Target, the chi subunit of DNA polymerase III from Alphaproteobacteria: MARVDFYHLTRDSAEAALAMLAGKALGAGQRMMVVSADPAQRSAISRRLWEAPGFLANGEAGGEDDARQPVLIGDAPGAANAAAIVALADGQWRDEALDFDRALLLFNEATIADARSCWRALGQQEKVERHYWSQDSSGRWREGP

Starting design, a 63-residue minibinder: MTRKEAKKESKKLLRKLKVLIVKAEGEASDEAKAAFRKIKKGEFTEELVEELREVIADYEAML

Predicted complex (target, then binder):
């Protein structure tokens, strides 16, 4: 059973949402793989995580220390750091995300059509559990619309 | 040390400190966190450079 959480970015940037999500994951003793095809976004995510109050250590995939990274950041899903969680930060679904215990798809107005198509396709798979998350008027994340 | 010099050196030391924190299983010490906050605020001084060198030395001795 793979779990896929759809995070609808209406108030937070992907970087801000990831700082919260990675903080929770690392606090629970889990590691994360963060994926974006955009090198500028990968750099911005890395910076935001190091600047988070918990100081969320991270590095770009392909380095000497991949196996030690609490958060590994790259352009494709990978488990070099033994991550249980993959976060798709650019709104682009990747089928390899189903190899992880939990996949997070972060999407915004530019990628919402693709996220809706992904939602429907995953709903046809019995071994996939889907969850939708949105932000209320105060910016707090909650399950459901 | 000028502010420009301190900024350049702090950025160099920060890259080294990040690698050491990863080798220490991602655990940033209180001293490392304090130095990061000064960098984020743009507080580039000789004192910050010395603080970074001391934190780095502490990590190197531990590892």

The target site combined two aromatic residues, helical Trp50 and loop residue Phe55, with Glu51 and a polar stretch including Glu64, Asp65, Arg68 and Gln69. The binder's first helix lay against Trp50 and the polar stretch, and its second against Trp50, Glu51 and Phe55. All structures and binding outcomes here were computed, not measured.

The prediction for phenylalanine in place of binder Lys18, with methionine in place of Phe36, listed the effect on binding as strongly unfavorable. Both original residues had rested on target Trp50, and Phe36 also on target Phe55. The mutant had no reliable pose, and neither substitution could be singled out.

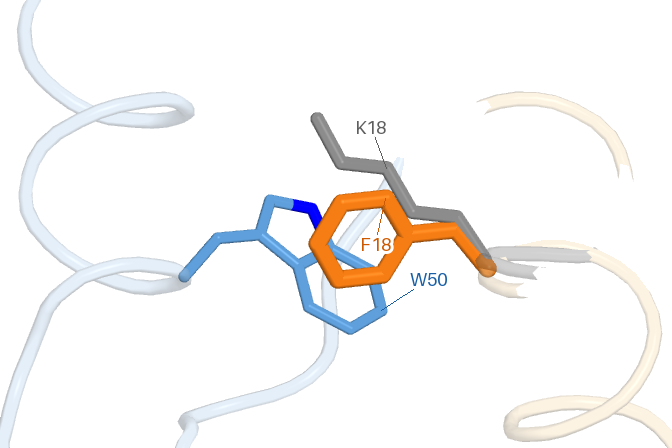
Phenylalanine (orange) in place of Lys18 (gray), overlaid on the earlier pose beside target Trp50 (blue). These views use one predicted model apiece and draw its polar contacts as dashes; some don't hold up in repeat predictions, and the text doesn't count them.

Next came tryptophan in place of Ile21 and valine in place of Lys33. Predicted affinity was sharply lowered. Ile21 had touched target Trp50 and Lys33 target Phe55. An indole may have been too bulky at position 21, but the complex was too uncertain to tell.

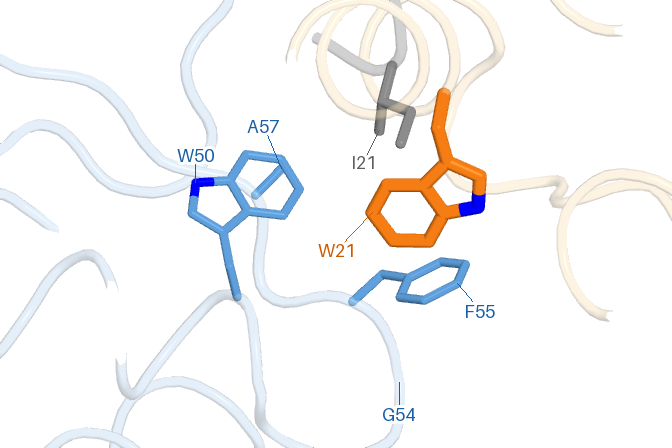
Tryptophan in place of Ile21, near target Trp50, Phe55 and Ala57.

With alanine in place of Asp30, the binder was expected to bind about as tightly. Neither side chain made a lasting target contact from this second-helix position, and Asp30 stayed.

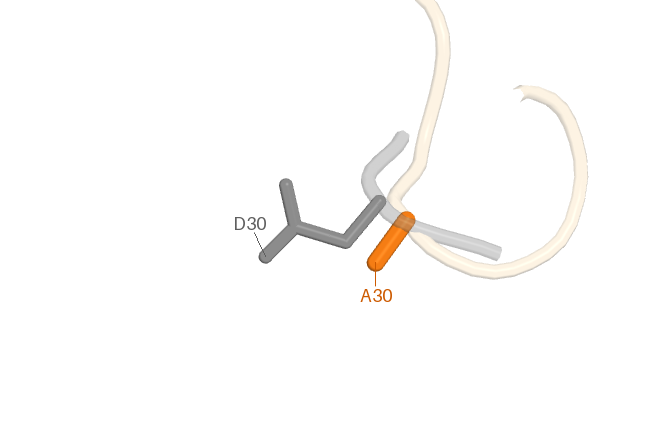
Alanine in place of Asp30, with no target residue close enough to draw.

The modelled affinity with leucine alone in place of Phe36 came out far ahead. The ring had spanned target Trp50 and Phe55, whereas leucine met only Phe55. A smaller, branched hydrophobic group perhaps let the second helix sit more comfortably, despite the lost contact. This mutant became the working design.

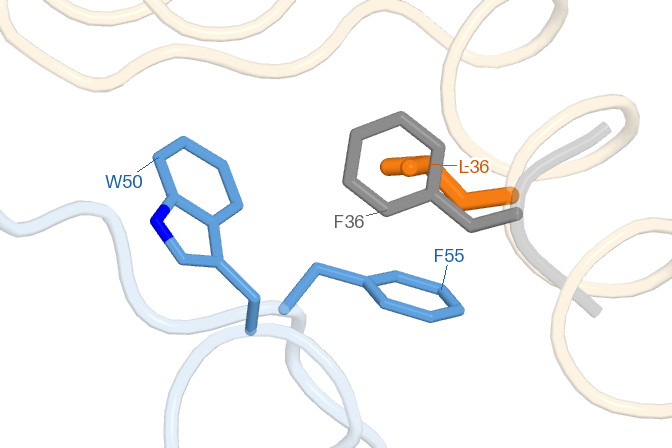
Leucine in place of Phe36, beside target Trp50 and Phe55.

For glycine in place of Lys18 and arginine in place of Lys23, the computed effect on binding was very unfavorable. These first-helix lysines had met target Trp50 and the target's Glu64 and Asp65, respectively, and no dependable pose remained. Glycine removes a side chain and tends to loosen helices, either of which could have mattered.

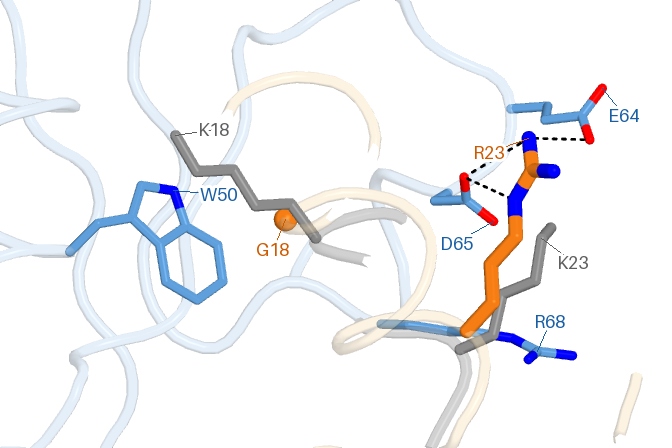
Glycine in place of Lys18 and arginine in place of Lys23, with target Trp50, Glu64 and Asp65.

Arginine in place of Lys23 was then taken alone, and predicted affinity was raised. Like lysine, it formed salt bridges with target Glu64 and Asp65 and lay against Asp65, but its broad guanidinium group may have suited the paired carboxylates better. Elsewhere, binder Lys40 gained packing against target Glu51, and binder Glu25 lost a salt bridge to target Arg31. Arg23 was kept, and the result pointed to glycine as the previous mutant's liability.

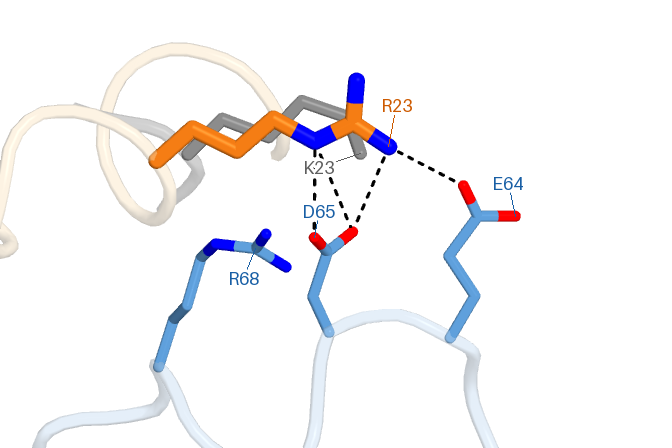
Arginine in place of Lys23, near target Glu64, Asp65 and Arg68.

With leucine in place of Lys33 and arginine in place of Lys40, the binder was expected to bind much less tightly. Position 33 still touched target Phe55. Arg40 kept the hydrogen bond to the backbone of target Glu51 and added one to that of Ala52, but its packing shifted from Glu51 to Phe55. That shift may have been costly, though the two substitutions were not separated.

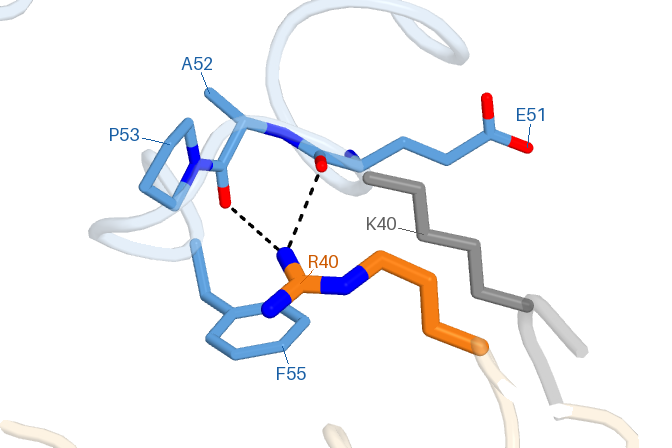
Arginine in place of Lys40, with target Glu51, Ala52 and Phe55.

The computed affinity with leucine in place of Gly26 and valine in place of Arg37 fell far behind the working design. Loop residue Gly26 had grazed target Ala57 and Pro70, while leucine found no steady partner. Valine scarcely reached target Phe55, on which Arg37 had rested. Either a stiffer loop or the shorter reach could have been responsible.

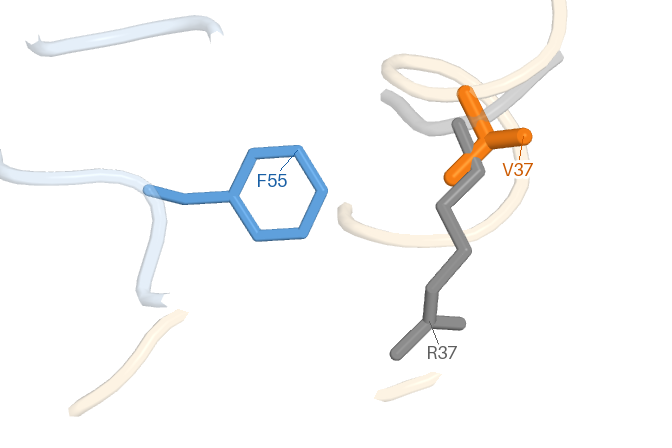
Valine in place of Arg37, beside target Phe55.

The predicted effect of valine in place of Ile21 on binding was unfavorable. Both residues contacted target Trp50, but valine, one carbon smaller, probably filled the space beside the indole less completely.

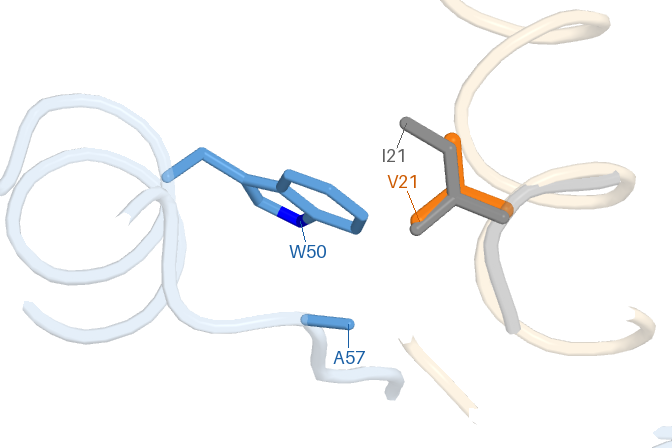
Valine in place of Ile21, near target Trp50 and Ala57.

Another mutant carried leucine in place of Lys18 and tyrosine in place of Val22. Modelled affinity was greatly lowered. Lys18 had lain on target Trp50 and Val22 against target Arg68 and Gln69, but the mutant could not be placed with confidence. Crowding by tyrosine was one possible cause.

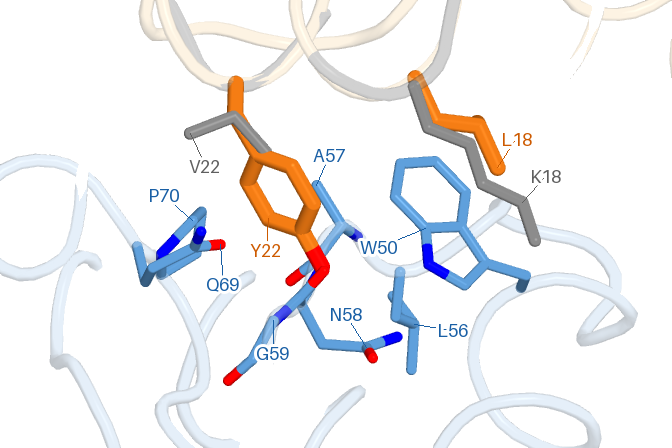
Leucine in place of Lys18 and tyrosine in place of Val22, overlaid on the earlier pose near target Trp50, Ala57 and Gln69.

With asparagine in place of Val22, much weaker binding was expected. Asparagine retained contact with target Gln69 and added a backbone hydrogen bond to it, but lost target Arg68, which binder Glu25 now touched. The new bond probably did not repay the cost of taking a polar amide out of water.

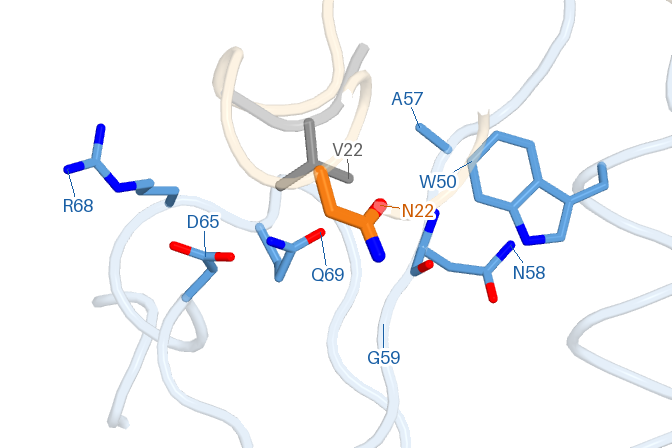
Asparagine in place of Val22, among target Trp50, Arg68 and Gln69.

The predicted affinity with tyrosine in place of Leu36 came out far behind. Tyrosine reached target Trp50 and Glu51 as well as Phe55, and binder Ala28 gained contact with Phe55. However, binder Arg37 left that ring, and Lys40 lost its hydrogen bond to target Glu51. The larger side chain seemed to displace its neighbors, consistent with leucine's earlier advantage over phenylalanine.

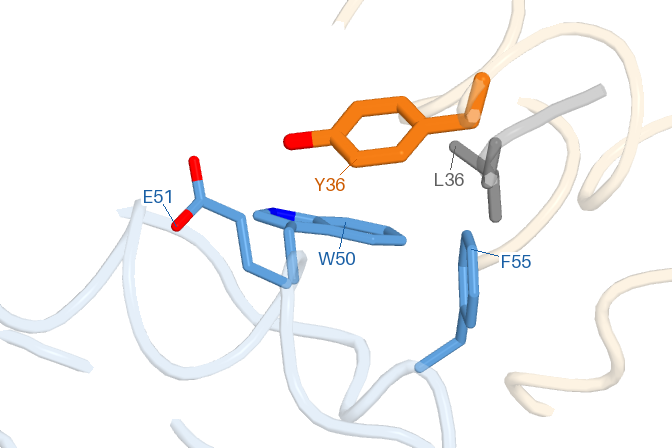
Tyrosine in place of Leu36, with target Trp50, Glu51 and Phe55.

For tryptophan in place of Val22, the modelled effect on binding was strongly unfavorable. No trustworthy pose emerged, suggesting that the space valine occupied against target Arg68 and Gln69 could not hold so large a ring.

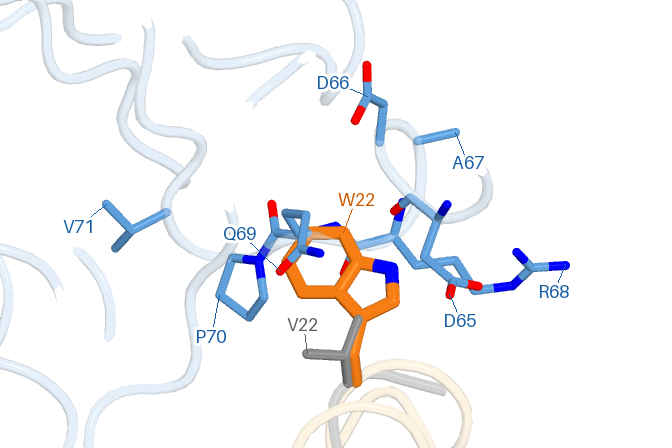
Tryptophan in place of Val22, overlaid on the earlier pose near target Arg68, Gln69 and Pro70.

Valine in place of Ile21 was then paired with lysine in place of Arg23. Predicted affinity was steeply lowered. Position 21 switched from target Trp50 to Phe55, and lysine bridged only to target Asp65. Binder Val22 traded target Arg68 for Asp65, while binder Lys40 lost its packing against target Glu51. The drop exceeded that for valine alone, in keeping with a contribution from Arg23.

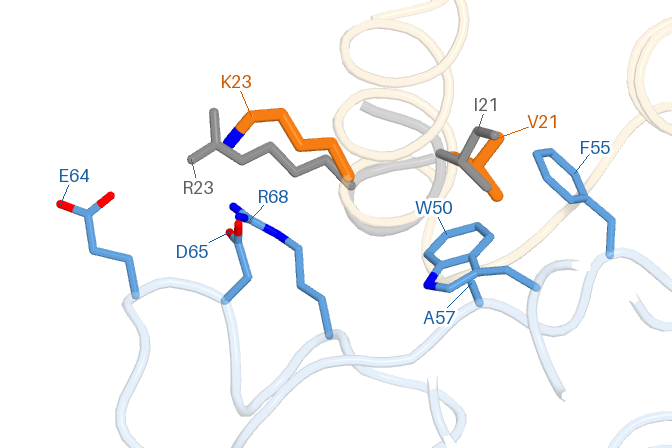
Valine in place of Ile21 and lysine in place of Arg23, with target Trp50, Phe55, Glu64 and Asp65.

With phenylalanine alone in place of Lys18, the binder was expected to bind far less tightly. Both residues lay on target Trp50, so the contacts did not explain the loss. Lysine can offer an indole both a flexible chain and a positive charge, which may have counted.

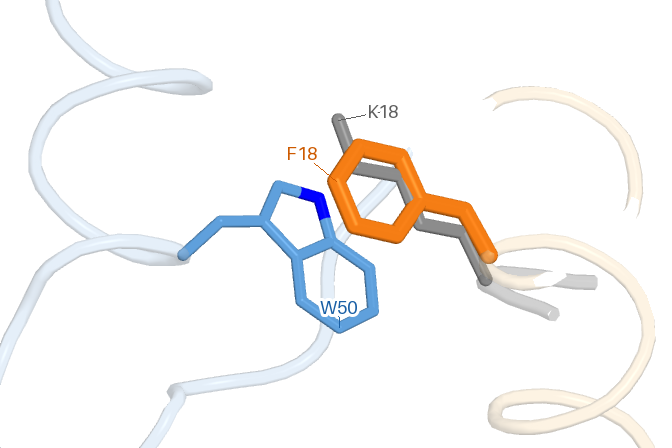
Phenylalanine in place of Lys18, beside target Trp50.

The computed affinity with leucine in place of Lys18 and histidine in place of Val19 trailed the working design by a wide margin. Val19 had only brushed target Asp65, and the mutant's pose was unresolved. Losing the lysine on target Trp50 was a plausible cause, although histidine could not be cleared.

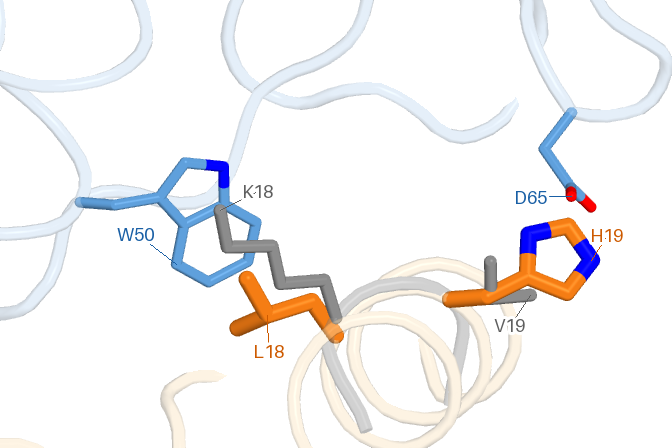
Leucine in place of Lys18 and histidine in place of Val19, overlaid on the earlier pose near target Trp50 and Asp65.

The prediction for glycine in place of Glu25, with glutamate in place of Arg37, listed the effect on binding as favorable. Loop position 25 had no stable target contact before or after. Glu37 rested on target Phe55 as arginine had, suggesting that the methylene groups mattered more to that contact than a positive charge. The contacts did not account for the gain or assign it to either substitution, and both were kept.

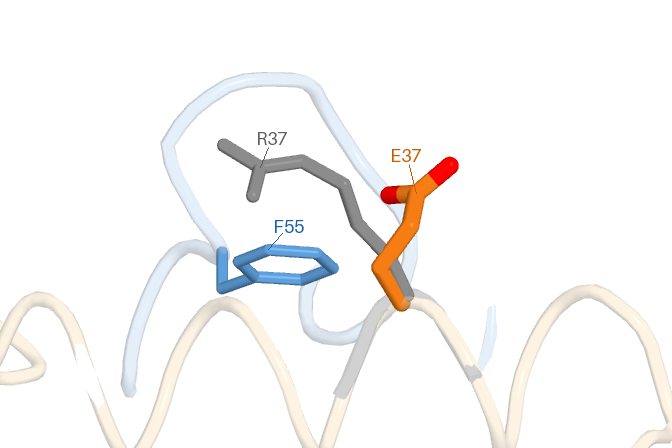
Glutamate in place of Arg37, beside target Phe55.

The best design overall carried Arg23, Gly25, Leu36 and Glu37. Its interface was modelled with confidence, and it was predicted to bind far better than the starting design.

Final sequence: MTRKEAKKESKKLLRKLKVLIVRAGGEASDEAKAALEKIKKGEFTEELVEELREVIADYEAML

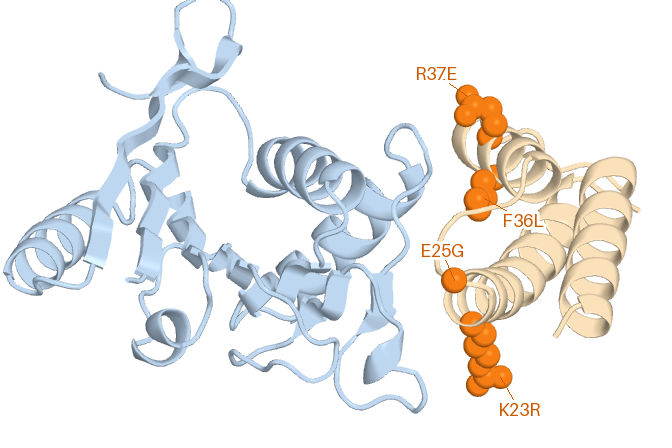
The final complex, with the target pale blue, the binder pale orange and side chains that differ from the start as orange spheres.

On the binder's first helix, the predictions favored lysine at 18 and isoleucine at 21 against target Trp50, a small nonpolar valine at 22 against target Arg68 and Gln69, and arginine at 23 for target Glu64 and Asp65. On the second, they favored surrounding target Phe55 with leucine at 36 and side chains with methylene stems, such as Lys33 and Glu37, while Lys40 held target Glu51. The evidence for positions 33, 37 and 40 came only from paired substitutions.

The predictions argued against aromatic rings at 18, 22 and 36, a shorter side chain at 21 and a polar amide at 22. Added bulk or an extra hydrogen bond was no guarantee of better predicted binding, and side chains that fitted without disturbing their neighbors appeared to suit this site best.